# Reading a Helical Binder Against the H45 Face of Cmr5

H45 is the residue to find first on this target. It sits in a helix near the middle of the site, and a histidine there can meet a binder in two ways: its flat ring offers a surface to lean on, and its nitrogens can take part in hydrogen bonds. Around it lie greasy residues (L41, I49, L109, L113) and, further out, charged ones (R53, R56, D111, D122).

The target is Cmr5 from Thermoproteaceae, a small helical protein of the type III-B CRISPR effector complex. The binder is an 82-residue helical minibinder that meets it with helices 2 and 3. Every structure and every effect on binding described here is computed, and none has been tested at the bench.

Target sequence: MKEVATAIECTKAIEELIDNPDIRKKYAQRARSLHTHIFSLGAAHVVSITAARSSRNAVETGLQLDDCRQVVERIKATSLGPEEKSYALYGAVLLYALRKLGYLQSTTLADALLELIGAASDTMAYRQADWLKRLAEAYFK

Starting binder sequence: SLTFDDLEALGDEAARELDELRRKGLVKDERLYQTAVALVERYRAKVKQFKKENGGKISDEDRELFAAIIEFIFSLIEELKQ

Folding the sequences together gives this model.
């Protein structure tokens, strides 16, 4: 499974399922800013930020579902506000991609955060986040 | 508003609360405990690094990021206490 193919899957799911353009724009803002913070803070802390600014359960869905469309549908269906949904989408989508690529084995947020601590995990998360950023910029101008 | 010294103090408090739970035999979820410990250790190291790199002066953006991280960490600690 290729890094770019997974990022396309998730970005298309957001485009197709998230009708609210405010949420789409905020997601693109998350993809731009949090990509940089993976470098400076590490992937585990960036994911922690997305959970703190949304909900643990919403972010955790990225570890628990078989395709990214299902992840986006679950987050769309929450009672979270638009800003919270943008954080949840980013955190969940990043976790989904890392698990699908084989870099995370866990289905719970706590376990996945422990797996994310380390330089190798930061490098892989940074590469995937770069694709998410590029696609968000292309899709949600 | 929160300074690097305040953020360091919060990280130290989180570490002390985790140590107390372990010492009193109150850790019921070992994986959650290990995650919280690892996040606190990383947070404390990053706060010190940013403080050094920025001459002790914190930007509004960095303040908000570290505040979100330590907030999440304390939420894990509160879960451990239940």
């Amino acid at each position: 499974m290729k890094e770019v193919a997974t990022a396309i899957e998730c970005t298309k799911a957001i485009e197709e399922l998230i009708d609210n353009p405010d949420i789409r724009k905020k997601y693109a803002q998350r993809a731009r800013s949090l990509h940089t913070h993976i470098f400076s803070l590490g992937a585990a802390h960036v994911v922690s930020i997305t959970a703190a600014r949304s909900s643990r359960n919403a972010v955790e869905t990225g570890l628990q579902l078989d395709d990214c469309r299902q992840v986006v549908e679950r987050i769309k269906a929450t009672s979270l506000g638009p800003e919270e949904k943008s954080y949840a989408l980013y955190g969940a989508v990043l976790l989904y991609a890392l698990r699908k690529l084989g870099y995370l084995q866990s289905t719970t947020l706590a376990d996945a955060l422990l797996e994310l601590i380390g330089a190798a995990s930061d490098t892989m998360a940074y590469r995937q986040a770069d694709w998410l950023k590029r696609l968000a910029e292309a899709y949600f101008k | 508003s929160l300074t690097f010294d305040d953020l360091e103090a919060l990280g130290d408090e989180a570490a002390r609360e985790l140590d107390e739970l372990r010492r009193k035999g109150l850790v019921k979820d070992e994986r959650l405990y290990q995650t919280a410990v690892a996040l606190v250790e990383r947070y404390r190291a990053k706060v010190k690094q940013f403080k050094k790199e920025n001459g002790g002066k914190i930007s509004d953006e960095d303040r908000e990021l570290f505040a979100a991280i330590i907030e999440f960490i304390f939420s894990l600690i509160e879960e451990l206490k239940q």

In the starting model, the binder's L39, R42 and I69 all lie against H45, while Y43 reaches it with a backbone hydrogen bond. F72 fills a pocket formed by S48, A51, R56, L109 and L113. Each variant below changes the template, meaning the best design so far.

## 1. L39->V + E79->Q

What happens when two side chains shrink or lose charge together? L39, on helix 2, rests against H45; E79, on helix 3, forms a salt bridge with the target's R56. With both swaps in place, predicted affinity falls, and the template stays as it was. V39 now only grazes H45, and Q79 keeps a hydrogen bond to R56 but not the ionic pairing. Valine's smaller side chain may fill the space less well, though the pair can't be separated.

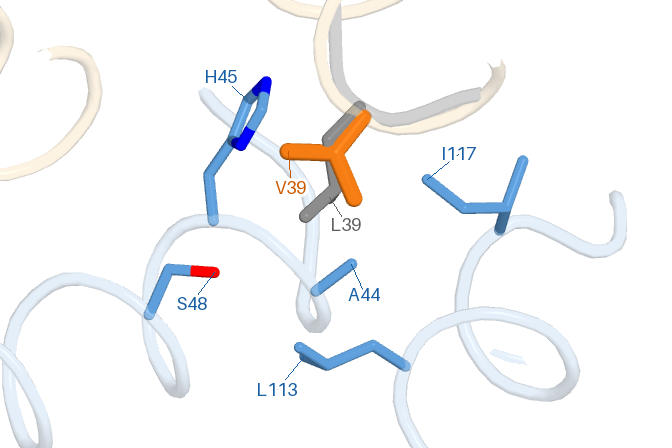
Close-up of L39->V near the target's A44, H45, S48, L113 and I117, with the old side chain in gray, the new one in orange and the target in blue. The close-ups each come from a single predicted structure, whose polar contacts are dashed; the text goes by what most predictions agree on, which may be fewer bonds.

## 2. Y43->L + E64->Y + F72->E

Can an acid replace the aromatic ring that faces R56? F72 is buried among S48, A51, R56, L109 and L113. In the same variant Y43, which bonds to H45 through its backbone, becomes leucine, and E64, which lies just within reach of R53, becomes tyrosine. The trio ranks far lower than the template and is not kept. That is instructive, because new contacts do appear: E72 forms a salt bridge with R56, and Y64 engages R53 and Y87 of the target. But E72 no longer touches A51, L109 or L113, and a charge placed by those nonpolar residues is a likely part of the cost.

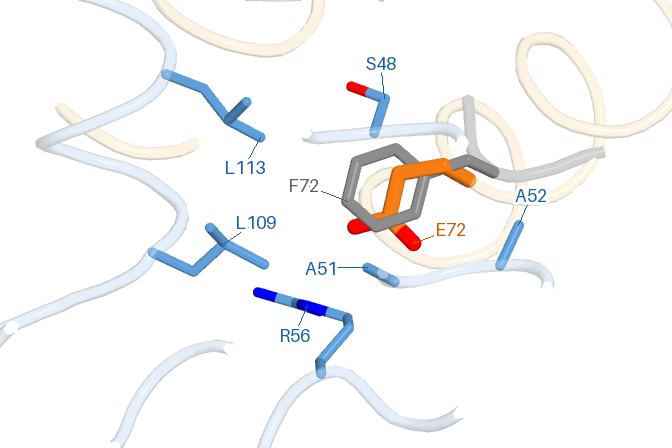
Close-up of F72->E beside the target's S48, A51, R56, L109 and L113.

## 3. Y43->F + F50->M

Does helix 2 need its aromatic residue at position 50? F50 lies against S40 and L41, while Y43 contributes its backbone bond to H45. This variant is computed to be unfavorable, so both positions revert. F43 keeps the backbone bond, as expected when only a side chain changes. M50 loses S40 and just brushes L41, which may explain the drop, although the two swaps were made together.

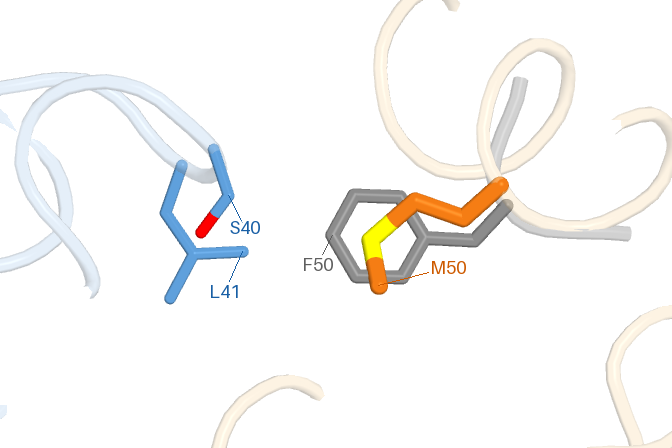
Close-up of F50->M near the target's S40 and L41.

## 4. K46->N

What if a long, charged side chain gives way to a short, neutral one? K46 hydrogen-bonds to the backbone of S40 and lies along L41. On its own, this swap ranks higher than the template and is carried forward. N46 still touches L41, now bonding to that residue's backbone, and adds a hydrogen bond to H45. A compact polar side chain seems to suit this spot, although some neighboring contacts shift too: S75, for one, loses its side-chain bond to R56.

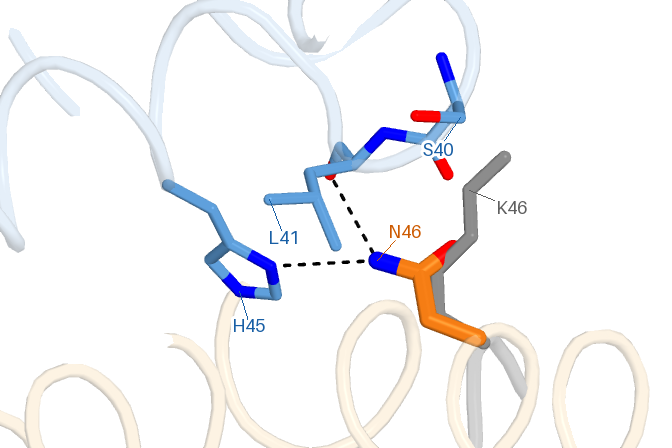
Close-up of K46->N near the target's S40, L41 and H45.

## 5. L32->R + L39->F + E61->P

Would a larger ring at position 39 help, alongside two changes elsewhere? In the new template L39 holds H45 through a backbone hydrogen bond, L32 lies at the edge of A110, and E61 hydrogen-bonds to H37. Predicted affinity falls steeply, and none of the three is retained. F39 actually gains neighbors, reaching A44, H45, S48, L113 and I117. Meanwhile P61 loses H37, and R32 ends up close to R56, where like charges should repel. The variant doesn't show how much each swap contributes.

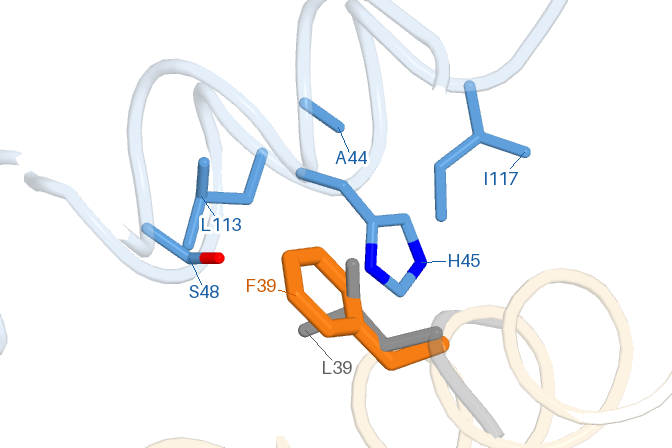
Close-up of L39->F among the target's A44, H45, S48, L113 and I117.

## 6. R42->F

Can an aromatic ring stand in for arginine beside H45? R42 does three jobs: it lies against H45, forms a salt bridge with D122 and hydrogen-bonds to the backbone of F39. Replaced alone, it leaves a variant that ranks lower, so the arginine stays. F42 still covers H45 and adds L41 and G42, but a phenylalanine side chain can't replace either polar interaction. The loss of the charge pairing with D122 is a reasonable explanation.

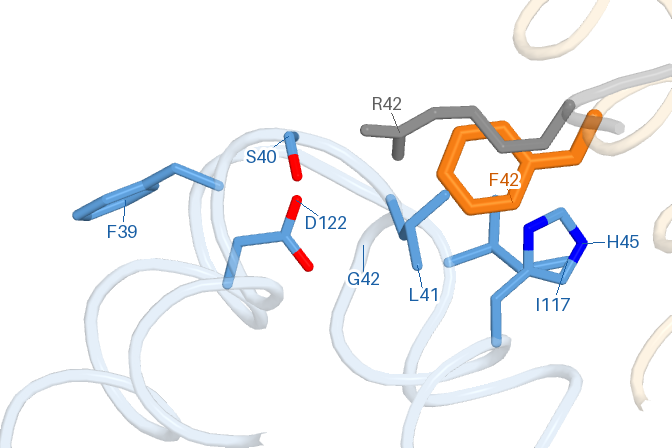
Close-up of R42->F near the target's F39, L41, G42, H45 and D122.

## 7. F72->Y

How much can one added hydroxyl matter? F72 still sits among S48, A51, R56, L109 and L113, and tyrosine keeps the ring while adding a polar group. The swap is computed to be unfavorable, and F72 remains. Y72 holds on to S48, A51, L109 and L113 but loses its contact with R56. The hydroxyl is probably a poor fit for such a nonpolar setting.

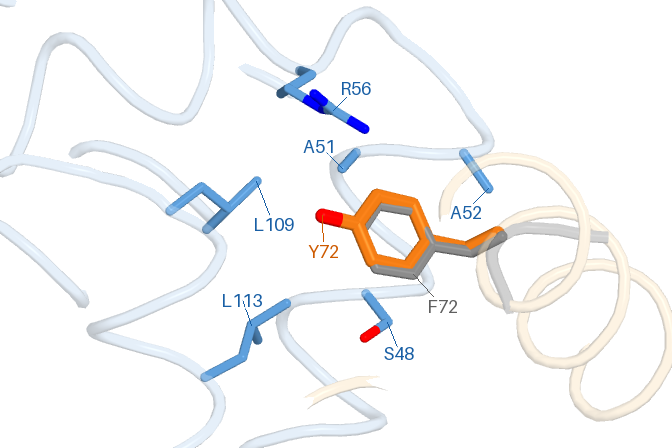
Close-up of F72->Y beside the target's S48, A51, R56, L109 and L113.

## 8. L65->I + F72->K

What does a positive charge do in that same pocket? F72 has the neighbors just described, and L65, also on helix 3, lies against H37, L41 and I49. This double swap ranks far below the template and is dropped. The model doesn't settle on a dependable placement for the variant, so no new contacts can be read from it. Lysine's charge, set among greasy residues and near the positive R56, is a plausible culprit, but L65->I may contribute.

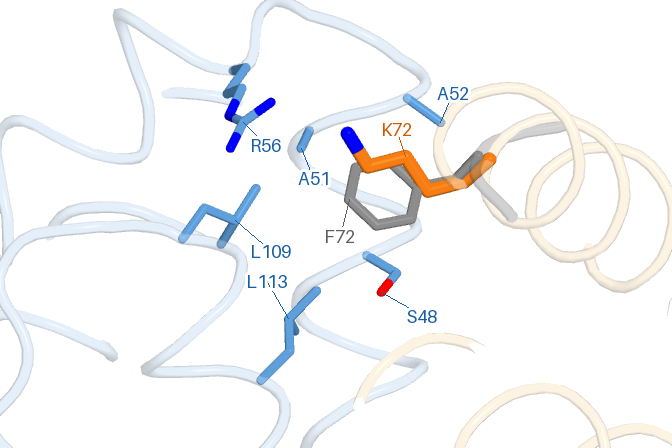
Close-up of F72->K beside the target's S48, A51, R56, L109 and L113.

## 9. Y43->F + A67->K

Do changes at the margins of the interface register at all? In the current template Y43 only skims H45, and A67 has no lasting contact with the target. Together the swaps raise predicted affinity, and both are carried forward. Yet the contacts look the same as before: F43 still skims H45, and K67 touches nothing on the target. The modeled interface doesn't explain the gain.

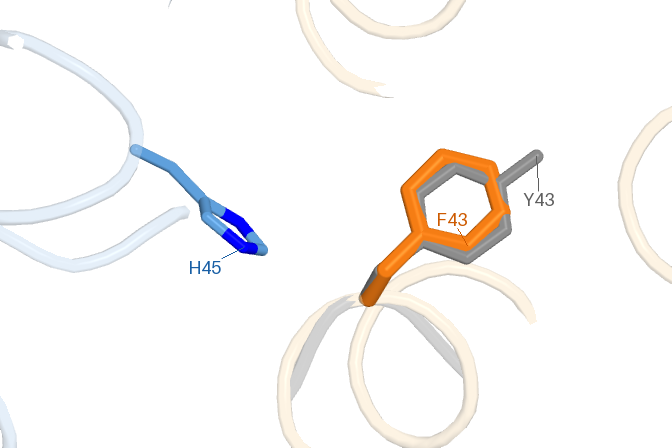
Close-up of Y43->F near the target's H45.

## 10. T35->A + N46->L + I69->Q

What if two polar side chains become greasy while a greasy one becomes polar? T35 bonds to the backbone of A110 and touches A110 and L113. N46 bonds to H45 and to the backbone of L41. I69 lies against L41, H45 and I49. The variant falls far behind the template, which is left unchanged. A35 and L46 can't make the lost side-chain hydrogen bonds, and Q69 no longer reaches L41. A mismatch in polarity is the likely theme, but the three effects can't be told apart.

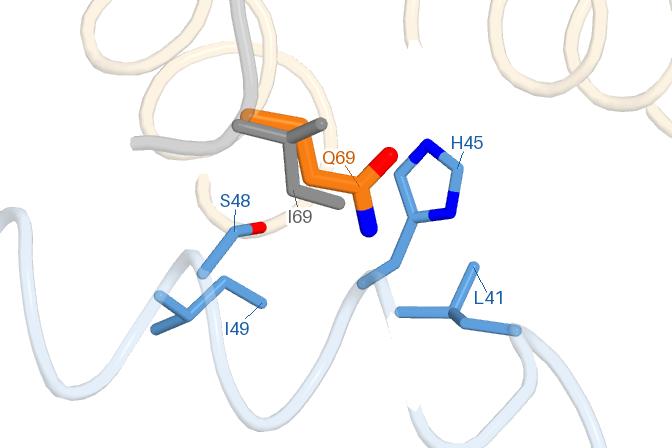
Close-up of I69->Q near the target's L41, H45 and I49.

## 11. Q49->R + F50->M

Does methionine at 50 fare differently with a new neighbor? F50 still covers S40 and L41, and Q49 has no lasting target contact. Predicted affinity is essentially unchanged, and the template stays. M50 again merely brushes L41, while R49 gains a hydrogen bond to the backbone of S40. That new bond may offset the weaker contact at 50, though neither swap was tried alone.

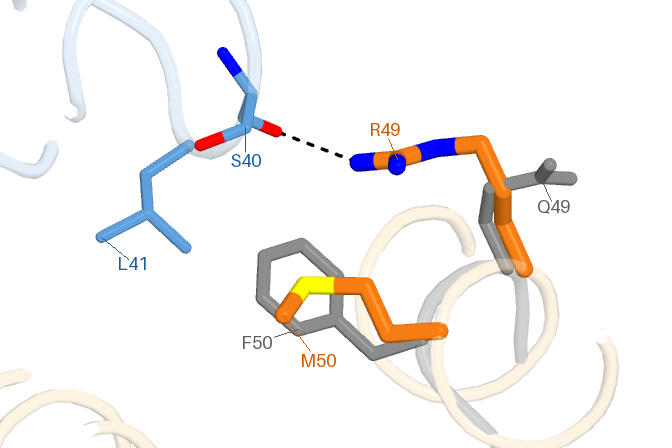
Close-up of Q49->R and F50->M near the target's S40 and L41.

## 12. F4->Y

Does helix 1 have a say? F4 touches nothing on the target. Swapping it for tyrosine leaves the ranking about level, and F4 is kept. Y4 makes no target contact either, which fits the flat result.

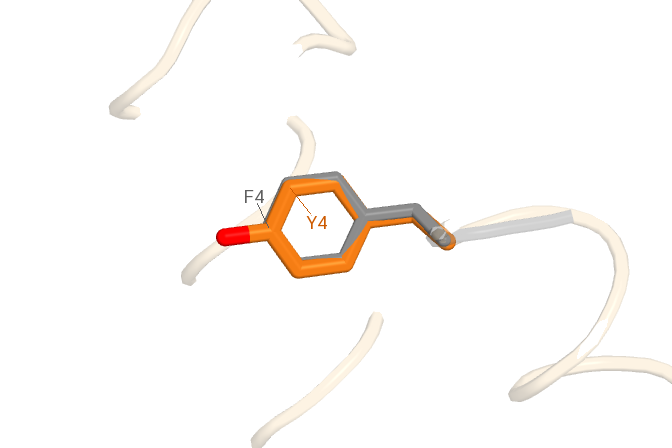
Close-up of F4->Y, with no target residue close enough to be drawn.

## 13. I69->E + E71->D

Could an acid at 69 make good use of H45? I69 rests on L41, H45 and I49, while E71 has no lasting contact. The pair ranks lower, and both original residues stay. E69 does form a hydrogen bond to H45, but it gives up L41 and I49, and D71 remains out of contact. Placing a charge where a greasy side chain had nonpolar neighbors probably costs more than the new bond returns.

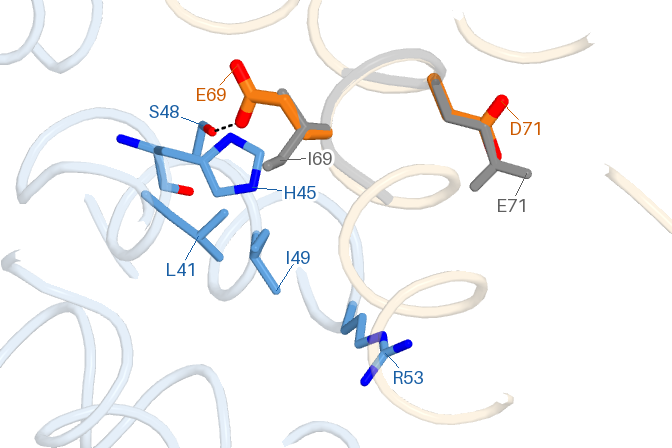
Close-up of I69->E and E71->D near the target's L41, H45, I49 and R53.

## 14. N46->M + F72->K

What does lysine at 72 do with a different partner? N46 contacts L41 and H45 through its polar side chain, and F72 fills its usual pocket. Again the variant is computed to be strongly unfavorable, so neither swap is kept. As with the earlier K72 variant, the predicted placement is too uncertain to yield contacts. The burial of lysine's charge remains a plausible reason, with M46 as a possible contributor.

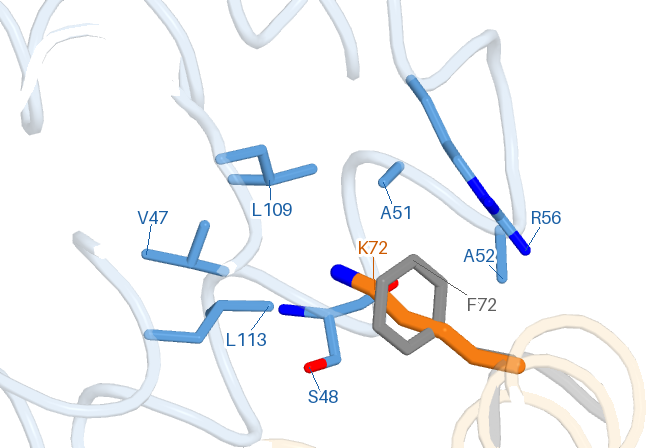
Close-up of F72->K laid onto the earlier design's pose, beside the target's S48, A51, R56, L109 and L113.

## 15. R42->I + L65->Q

Can position 42 go greasy if 65 turns polar? R42 pairs with D122, bonds to the backbone of F39 and covers H45; L65 lies against H37, L41 and I49. Predicted affinity drops sharply, and the template holds. Q65 keeps all three neighbors and even gains a hydrogen bond to H37. I42 touches H45 and I117 but has no charge to offer D122, a loss also seen with F42. Some of the penalty may still come from Q65.

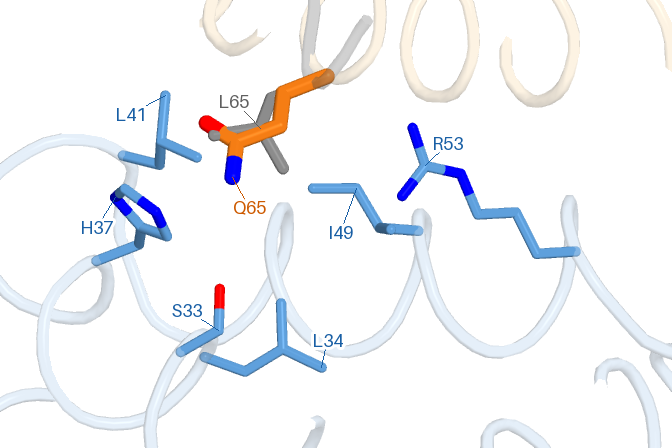
Close-up of L65->Q near the target's H37, L41 and I49.

## 16. R31->L + F43->G + E71->K

What if a salt bridge is given up at the edge of the site? R31 pairs with D111, F43 only skims H45, and E71 has no lasting contact. The three swaps together rank higher than the template, and all are carried forward. L31 now lies against D111 without the ionic pairing, G43 stays at the fringe of H45, and K71 comes just within reach of A52. L39 also settles against A44 and H45, while N46 loses its bond to H45. These contacts don't clearly explain the gain, and no single swap can claim it.

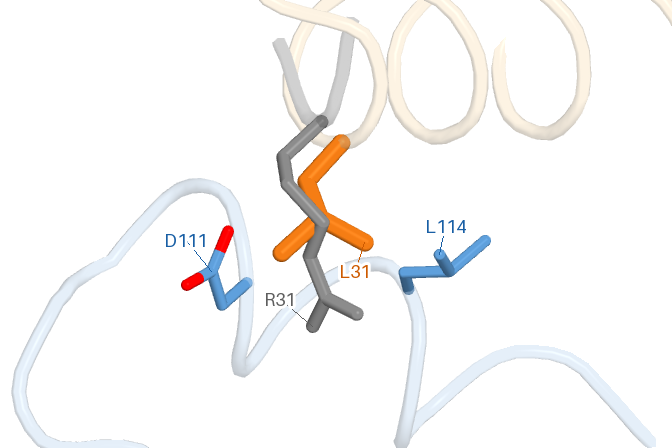
Close-up of R31->L near the target's D111 and L114.

## The overall best, and what this target wants

The best design is the variant from trial 16. It differs from the start by R31->L, Y43->G, K46->N, A67->K and E71->K, and it is predicted to bind far better than the starting design.

Final binder sequence: SLTFDDLEALGDEAARELDELRRKGLVKDELLYQTAVALVERGRANVKQFKKENGGKISDEDRELFKAIIKFIFSLIEELKQ

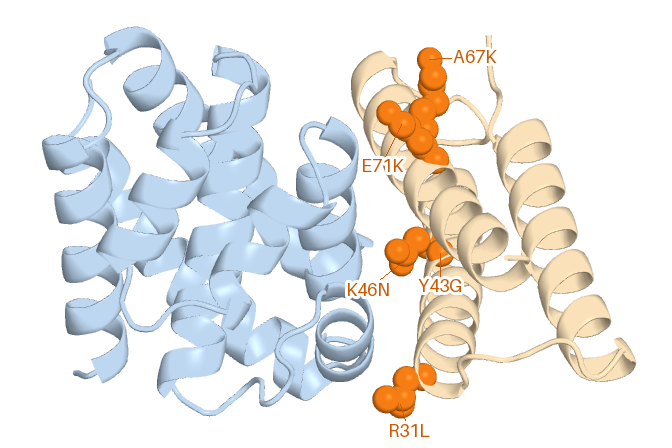
The whole final complex, with the target in pale blue, the binder in pale orange and the side chains that differ from the start as orange spheres.

The predictions favor a greasy core on helix 3 with polar anchors around it. Position 72 gives the clearest lesson: keep phenylalanine. Tyrosine alone ranks lower, and the variants carrying glutamate or lysine do far worse, though each of those had other swaps as well. At 69, isoleucine suits L41, H45 and I49; the variants with glutamine or glutamate both lose ground. Leucine at 65 and at 39 also looks worth keeping, but those positions were only changed in company.

Among the polar anchors, R42 matters for its reach to D122 and the backbone of F39; phenylalanine alone is predicted to be worse there. Asparagine at 46 is favored over lysine in a clean comparison, while leucine and methionine appear only in losing combinations. T35, E61 and E79 offer polar contacts to A110, H37 and R56 that are sensible to retain, on less certain evidence.

Other positions look more forgiving. Phenylalanine at 50 covers S40 and L41, yet methionine held level when R49 came with it. Position 43 accepts phenylalanine or glycine in improved variants, and 31, 67 and 71 changed in improved variants too, without showing which swap helped.

Above all, avoid putting charge into the pocket around L109 and L113, and don't judge a swap by its new contacts alone: E72 gained a salt bridge and E69 a hydrogen bond, yet both variants were predicted to bind less well.